Antibody recognition of the tRNA splicing endonuclease from Metallosphaera yellowstonensis

Target endonuclease: MIETDLSHYLINLTSVKEGHYDDIVSKIIDGRIDEITDRLTELATNEENGWNKLVVYLDLRMRGKRLANSNIPNVVSVVDRSDKPTTFVMIASETRPINLVRLIKLLDLSKSLGVNVVLAIVDKYGDVTYYSLEEINLLK

Starting antibody Fv: VH: QVQLVQSGAEVKKPGSSVKVSCKASGYIFTDYYINWVRQAPGQGLEWMGEIYAYKGYTYYNEKFKAKATITADKSTSTAYMELSSLRSEDTAVYYCARGRPDNPNTLFYWGQGTTVTVSS VL: DIQMTQSPSSLSASVGDRVTITCRASQDIYTFLNWYQQKPGKAPKLLIYYDDDLQSGVPSRFSGSGSGTDFTFTISSLQPEDIATYFCQQALALPLTFGGGTKVEIK

A model of the two together, with the target as the first chain:
Amino acid sequence: MIETDLSHYLINLTSVKEGHYDDIVSKIIDGRIDEITDRLTELATNEENGWNKLVVYLDLRMRGKRLANSNIPNVVSVVDRSDKPTTFVMIASETRPINLVRLIKLLDLSKSLGVNVVLAIVDKYGDVTYYSLEEINLLK
Amino acid sequence: QVQLVQSGAEVKKPGSSVKVSCKASGYIFTDYYINWVRQAPGQGLEWMGEIYAYKGYTYYNEKFKAKATITADKSTSTAYMELSSLRSEDTAVYYCARGRPDNPNTLFYWGQGTTVTVSS
Amino acid sequence: DIQMTQSPSSLSASVGDRVTITCRASQDIYTFLNWYQQKPGKAPKLLIYYDDDLQSGVPSRFSGSGSGTDFTFTISSLQPEDIATYFCQQALALPLTFGGGTKVEIK
Repeated sequence: MIETDLSHYLINLTSVKEGHYDDIVSKIIDGRIDEITDRLTELATNEENGWNKLVVYLDLRMRGKRLANSNIPNVVSVVDRSDKPTTFVMIASETRPINLVRLIKLLDLSKSLGVNVVLAIVDKYGDVTYYSLEEINLLK
Repeated sequence: QVQLVQSGAEVKKPGSSVKVSCKASGYIFTDYYINWVRQAPGQGLEWMGEIYAYKGYTYYNEKFKAKATITADKSTSTAYMELSSLRSEDTAVYYCARGRPDNPNTLFYWGQGTTVTVSS
Repeated sequence: DIQMTQSPSSLSASVGDRVTITCRASQDIYTFLNWYQQKPGKAPKLLIYYDDDLQSGVPSRFSGSGSGTDFTFTISSLQPEDIATYFCQQALALPLTFGGGTKVEIK
């Protein structure tokens, strides 16, 4: 049955939709790159930050993380076994400025949802460095 | 570039059915969700459901679950919506629309709409 | 289902006027809110997504703001080509839902 818990259902619908990144990454891992050549071309030419998103997706999958679509521009969700979001990963390039307005919006959202925020920085060689982010209030 | 071209207007009698098509081009059809949205004359927009063509996954607005059947044909890059047991209140313009992979709940591209008129 | 209440249902303004449309969600939708423009006889066109992100090719006179349950769409200086009906849409959860629309006319 049933109905899943309403709050769980709402979050999972925005975060869990299967996207083409997960399938692309699975095929890369399995050595089936010839089946995805057109999809890689579209990602490289038509998606904002597409290559950096792919690099981070691959790195997180290689680390054993379950991933889902966040429905947030430039963010991927790490999800638990129930497909509930646990971490939002914002993807940035070492060679480009970070959009602070979007980062602050993500931090506000994450606080409301009880979800962690990680900033993934992709360098020019494709290596990823992760930073955990949290708004803190400094006491007097 | 990205285009969604829908089938032509239909005039139908109550009790019949209609199948509206939405042919996609300019992108890899199977990588995206196709959404269906209706607009009754002089009314607002209502989301009816979606299909992820790669896996055939569908999700319906409960309001339309008994009325609409959403399908896709990967070989022709075409999504379909069939409306059954047509009634006069099913008279509307029906749109297909597409999101982006990381933003599938935002409708970046729209078909031109298909007018379905149900009258005796 | 998340209900979206949009106001006003219609308005008239002069060229150059600032136009404001509001949209209220029945529950917290954070910043998952889009705005569409629909001209007579045409399909809707996305203007703004994720509350305040401007779609490519959309003039900068269009803007969005808000979070939670209360959202505002603004045309800073109304132009003749902006005659249309405008819709908000929540993107948090399925079913996706739209506001009732605001018809904008030139005096």

In the starting complex, the heavy chain covered the target's K17–H20 loop and a charged region including R39, E42 and E47. The light chain lay against the helix bearing R102, K105 and L109, and both chains met the N69–P73 segment.

All structures were computed, and each change in binding reflects a model's assessment of the predicted interface, not a measurement. Antibody residues carry H: or L: for the heavy or light chain, each numbered sequentially; target residues have no prefix. Each design was made from and compared with the baseline, the best design up to that point.

The first design, H:Y27D in CDR-H1, was predicted to be neutral. The tyrosine had only grazed E42, and the aspartate put a like charge near it at no evident cost. The starting antibody remained the baseline.

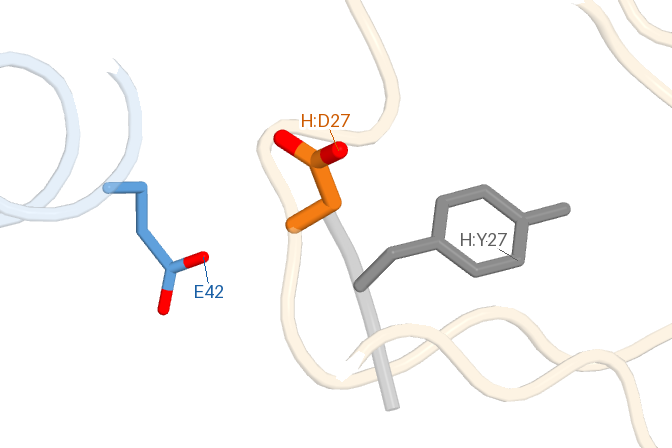
H:Y27D beside E42, with the old side chain gray, the new one orange and the target blue. Here and below, any dashes link polar atoms that lie close in one sampled model; some don't hold up in repeat predictions, and the text doesn't count them.

With H:Y52N, H:Y54K, L:F32N and L:D51V, computed binding fell sharply. The two CDR-H2 tyrosines had rested on E18 and D23, respectively, L:F32 had covered N71, I72 and L109, and L:D51 had just reached K105. The mutant could not be placed reliably, so the loss of three aromatic surfaces was only a plausible explanation.

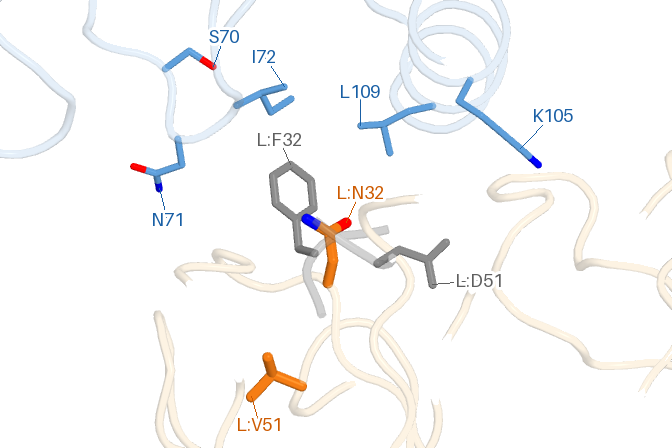
L:F32N and L:D51V with target residues N71, I72, K105 and L109.

Combining H:K55D, H:Y57S, H:P101A and H:P104G left predicted affinity about the same, and none was kept. The salt bridge from H:K55 to E18 disappeared, as did the packing of both CDR-H3 prolines. In a shifted pose, new backbone hydrogen bonds to E47 and N71 and a salt bridge from H:R98 to E42 may have compensated.

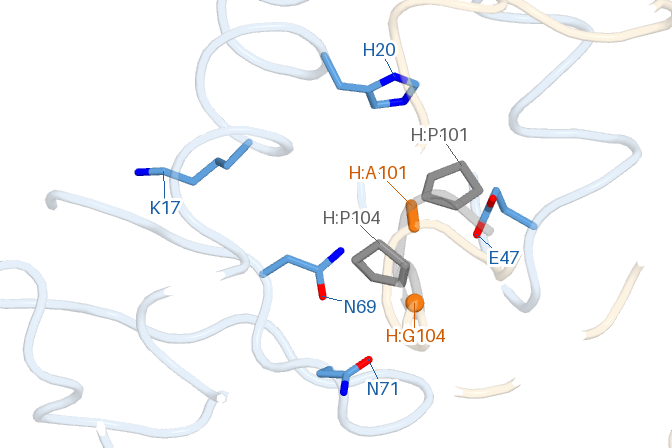
H:P101A and H:P104G with target residues H20, E47, N69 and N71.

The set H:Y33N, L:Y50F, L:D51S and L:A93F was predicted to be strongly deleterious. Shortening H:Y33 removed its packing on K17 and its hydrogen bond to the E18 backbone, while L:F50 held I72 and P73 but let go of K105. These losses probably outweighed a new contact between L:F93 and target H8.

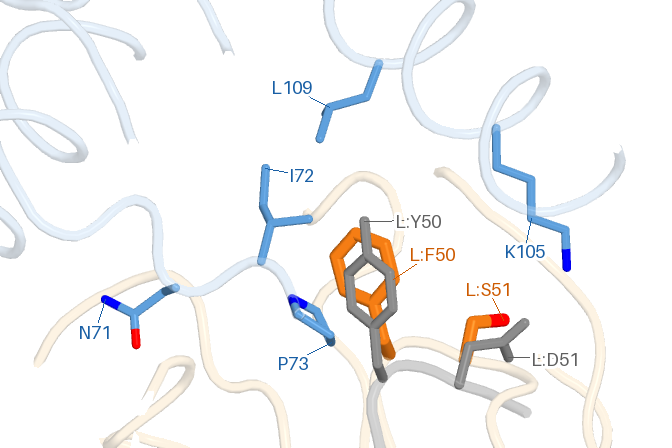
L:Y50F and L:D51S with target residues I72, P73 and K105.

A design carrying H:D31S, H:Y57D, L:D51L and L:L92I was expected to enhance affinity and became the baseline. In CDR-H1, H:D31 had paired with R39 but also sat near E42; serine gave up the salt bridge and presumably relieved the repulsion. H:D57 came near the like-charged E18, L:L51 stayed marginal, and L:I92 brushed Y9 and L13. Elsewhere, H:Y32 gained a hydrogen bond to E47. No single mutation could be credited.

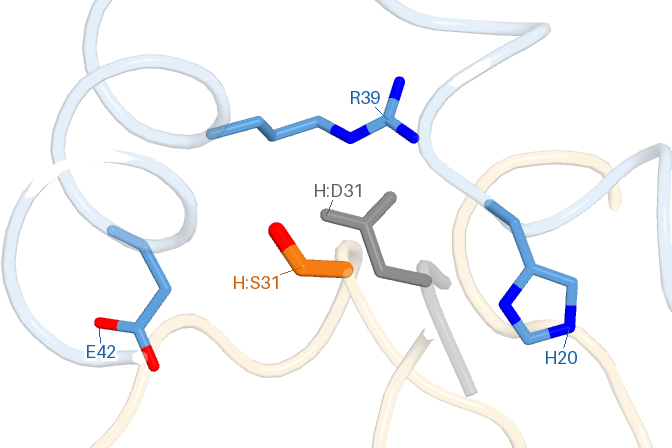
H:D31S with target residues H20, R39 and E42.

Computed binding held steady with H:I28T, which was not retained. Isoleucine had lain against D38 and E42, and threonine lay against R39 and E42, suggesting that either branched side chain could serve this polar helix face.

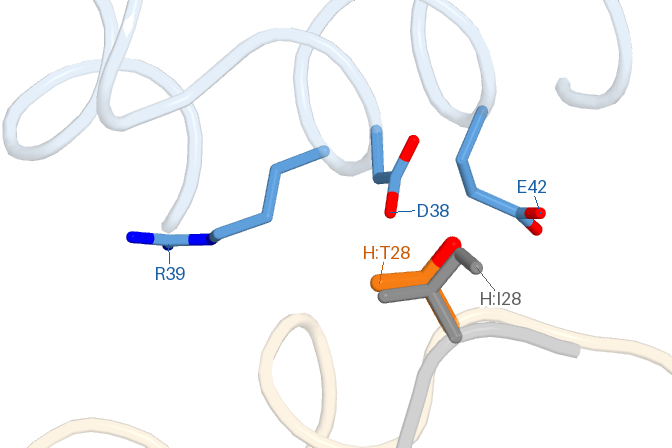
H:I28T with target residues D38, R39 and E42.

With H:N103T, H:P104G and L:L94K, computed binding went up, and all three entered the baseline. In CDR-H3, threonine settled against N71, I72 and P73, a loop the asparagine had hardly reached. Glycine exchanged proline's packing for a backbone hydrogen bond to N71, and H:D102 added another. L:K94 merely skimmed V16, so a closer fit of CDR-H3 seemed the likelier cause.

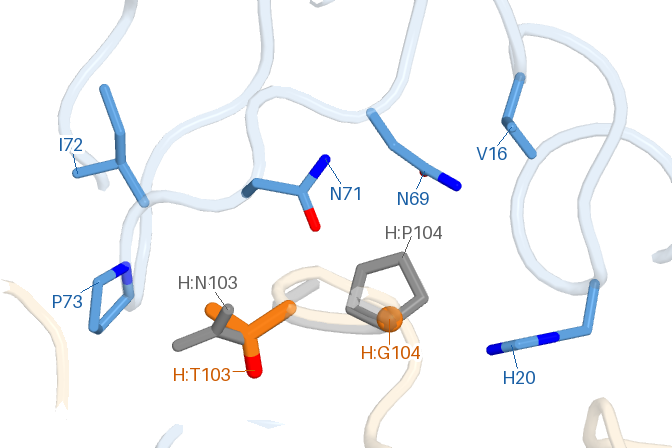
H:N103T and H:P104G with target residues N69, N71, I72 and P73.

Together, H:Y27R, H:S31G, H:Y32F and L:F32L were expected to reduce affinity. Arginine gained a salt bridge to D38, and glycine preserved the backbone bond to H20. However, removing the H:Y32 hydroxyl eliminated hydrogen bonds to E42 and E47, and leucine failed to fill the place of L:F32 among L13, N71, I72 and L109. Either loss could have been responsible.

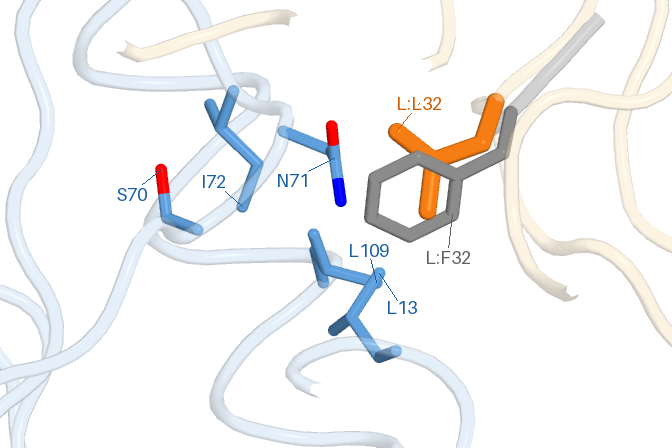
L:F32L with target residues L13, N71, I72 and L109.

The combination H:I28V, H:S31T, H:D102M and H:N105L was predicted to be neutral and was set aside. Valine retained the contacts of H:I28, threonine met E42 and L43, and leucine met V16 and N71. Methionine traded the K53 salt bridge for packing that included Y21, V75, V76 and I91. The added hydrophobic contact apparently only balanced the polar bonds surrendered.

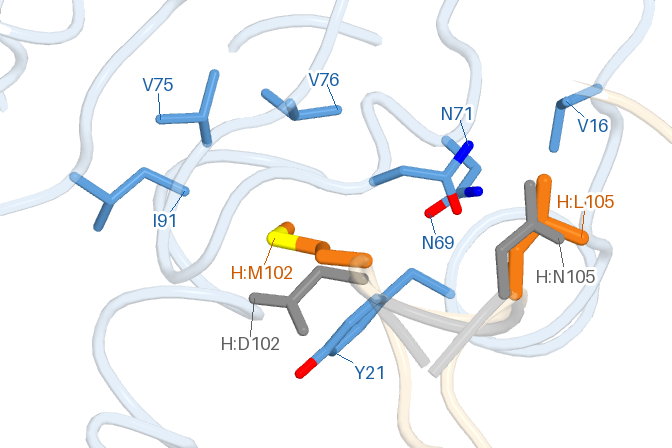
H:D102M and H:N105L with target residues V16, Y21, N71, V75 and I91.

Computed binding dropped steeply with H:S31W, L:Y50F and L:A91G. Tryptophan added packing on H20, I24, R39 and L43, phenylalanine kept the contacts of L:Y50, and glycine lost only a faint touch on N71. These local changes did not explain the result, although a salt bridge from H:R98 to E47 was among the losses elsewhere.

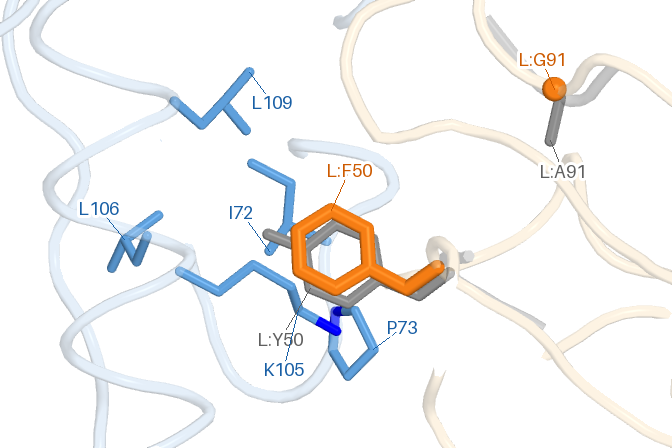
L:Y50F and L:A91G with target residues I72, P73, K105 and L109.

The reversion H:G104P made little difference to predicted affinity, and glycine stayed. Proline replaced the backbone bond to N71 with packing on N69 and N71. Since either residue served, the earlier gain probably owed more to H:N103T or L:L94K.

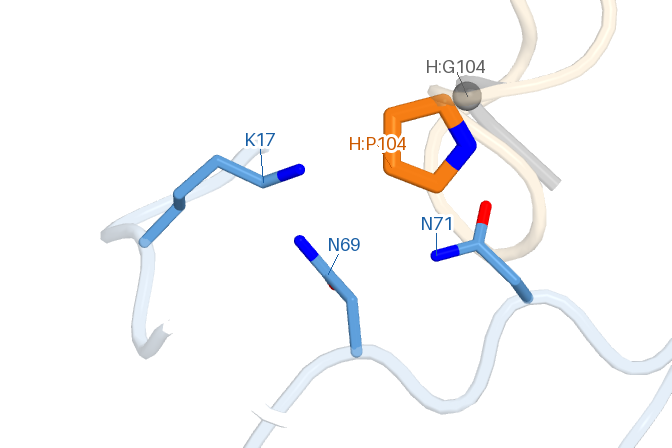
H:G104P with target residues K17, N69 and N71.

A design with H:T30Q, H:T103Q, L:Y49W and L:Y50I was expected to reduce affinity greatly. H:Q30 made no lasting contact, and tryptophan lost the hydrogen bond from framework residue L:Y49 to R102. Both H:Q103 and L:I50 gave up close packing on I72 and P73, which likely loosened the hold of both chains on that loop.

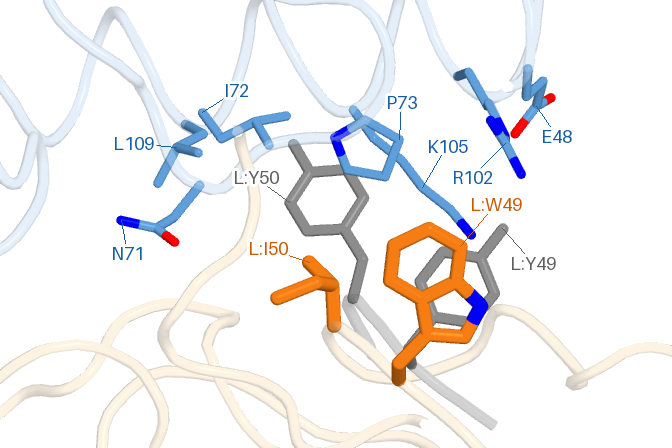
L:Y49W and L:Y50I with target residues I72, P73, R102 and K105.

On its own, H:Y32W was predicted to be deleterious. Tyrosine had packed against and hydrogen-bonded to both E42 and E47, whereas tryptophan engaged only E42. E47 also lost its salt bridge with H:R98 and lay near the like-charged H:D102, suggesting that the larger ring disturbed a wider polar network.

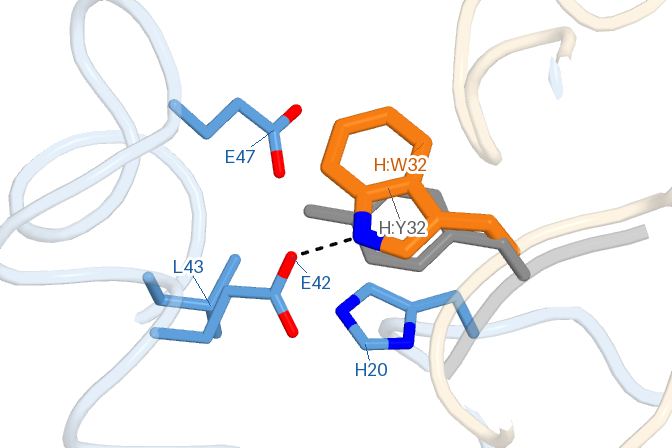
H:Y32W with target residues E42, L43 and E47.

The CDR-L1 mutation L:Y30F left computed binding essentially unchanged and was not adopted. Both rings rested on L109, S112 and L113, so the hydroxyl appeared dispensable.

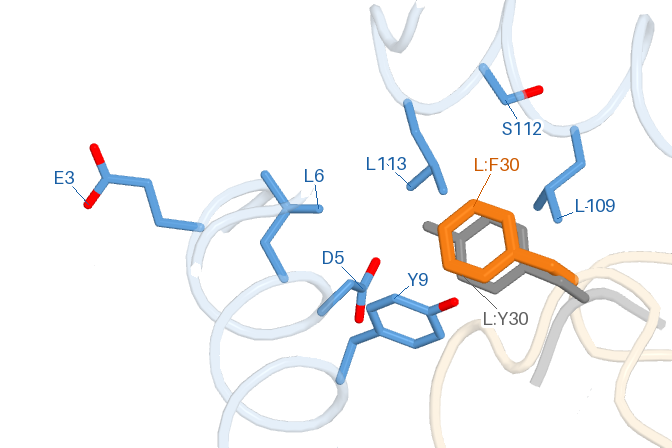
L:Y30F with target residues Y9, L109, S112 and L113.

Tried alone, H:K55D was predicted to be beneficial and joined the baseline. The charge reversal moved this CDR-H2 salt bridge from E18 to neighboring K17. CDR-H1 gained backbone hydrogen bonds to G19, H20 and E42, perhaps offsetting the loss of contact between H:Y32 and E47. The same aspartate had found no stable partner in the earlier combination, so its value seemed to depend on its surroundings.

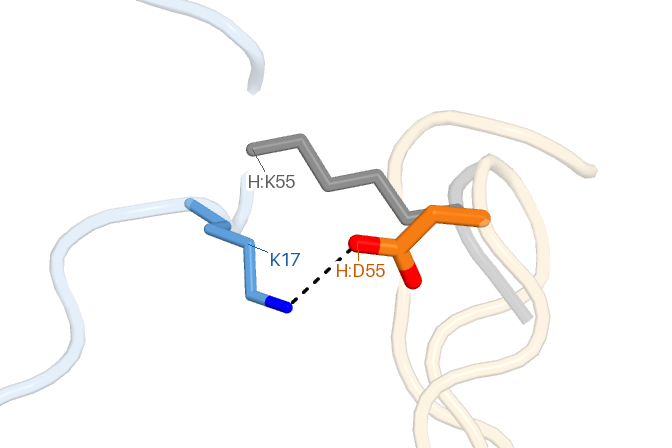
H:K55D with target K17, the old antibody laid onto the new pose.

With H:R100H, L:Y30F, L:F32Y and L:I92F, computed binding went down markedly. H:H100 and L:Y32 made new hydrogen bonds to E47 and the S70 backbone, respectively, but L:F30 lost Y9, L:F92 lost L13, and CDR-H1 lost its backbone bonds to G19 and H20. The earlier tolerance of L:Y30F cast suspicion on the other three mutations without distinguishing among them.

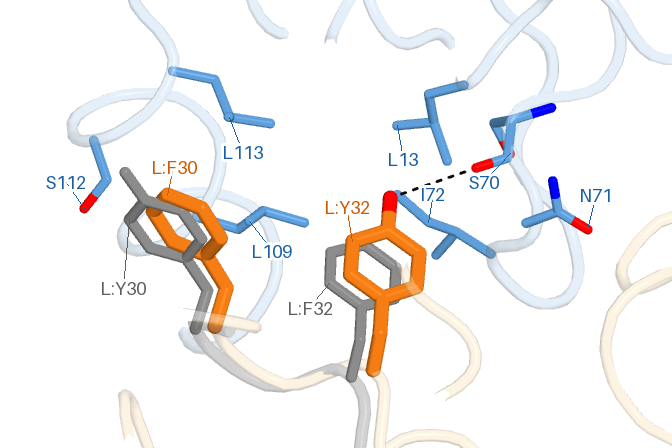
L:Y30F and L:F32Y with target residues L13, S70, I72, L109 and L113.

The mutations H:T30N, H:Y52M, H:Y54F and H:R100K were together expected to reduce affinity. H:Y52 had spanned K17, E18 and H20 with packing and hydrogen bonds, of which methionine kept only the packing on H20. H:N30 and H:F54 met R39 instead of H20, while H:K100 remained peripheral. A poorer fit to the K17–H20 loop was the likely cost.

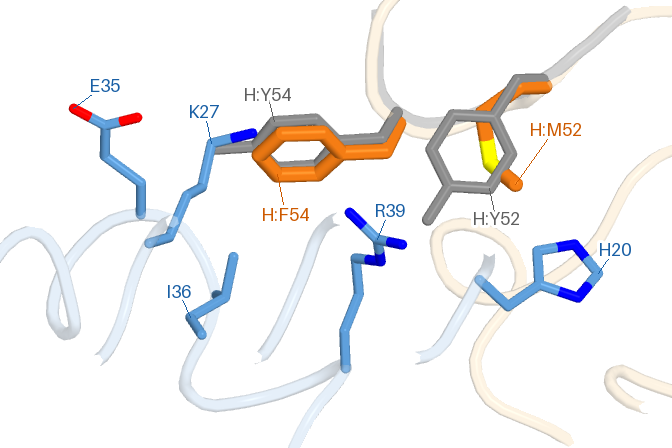
H:Y52M and H:Y54F with target H20 and R39, the old antibody laid onto the new pose.

The best design overall carried H:D31S, H:K55D, H:Y57D, H:N103T, H:P104G, L:D51L, L:L92I and L:L94K. Its computed binding was far better than that of the starting antibody, and its interface was modelled with confidence.

Final antibody Fv: VH: QVQLVQSGAEVKKPGSSVKVSCKASGYIFTSYYINWVRQAPGQGLEWMGEIYAYDGDTYYNEKFKAKATITADKSTSTAYMELSSLRSEDTAVYYCARGRPDTGNTLFYWGQGTTVTVSS VL: DIQMTQSPSSLSASVGDRVTITCRASQDIYTFLNWYQQKPGKAPKLLIYYLDDLQSGVPSRFSGSGSGTDFTFTISSLQPEDIATYFCQQAIAKPLTFGGGTKVEIK

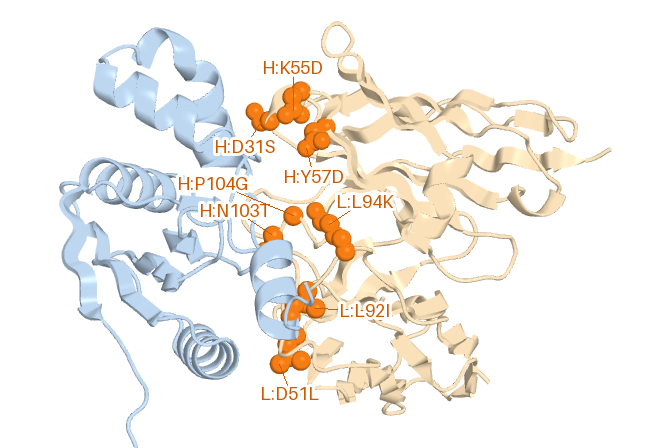
The final complex, with the target pale blue, the antibody pale orange and the mutated side chains as orange spheres.

The predictions favored a close fit to two target loops. At K17–H20, that meant acidic side chains at H:55 and H:57 paired with K17, tyrosines at H:33 and H:52, and backbone bonds from small residues at H:30 and H:31. At N71–N74, it meant backbone hydrogen bonds from CDR-H3 and a compact threonine at H:103. Beside E42, they preferred tyrosine to tryptophan at H:32. On the light chain, the favored design placed aromatic rings at L:30, L:32 and L:50 against the surface around I72, P73 and L109, isoleucine at L:92 against Y9 and L13, and aspartates at L:52 and L:53 opposite K105 and R102.

Threonine at H:28, proline at H:104 and phenylalanine at L:30 were tolerated. The predictions argued against replacing H:Y32, H:Y52, L:F32 or L:Y50: every design that did so fared worse, even with a similar ring, although only H:Y32 was tested alone. Extra bulk or a new hydrogen bond was no assurance of better computed binding when established contacts were lost along the way.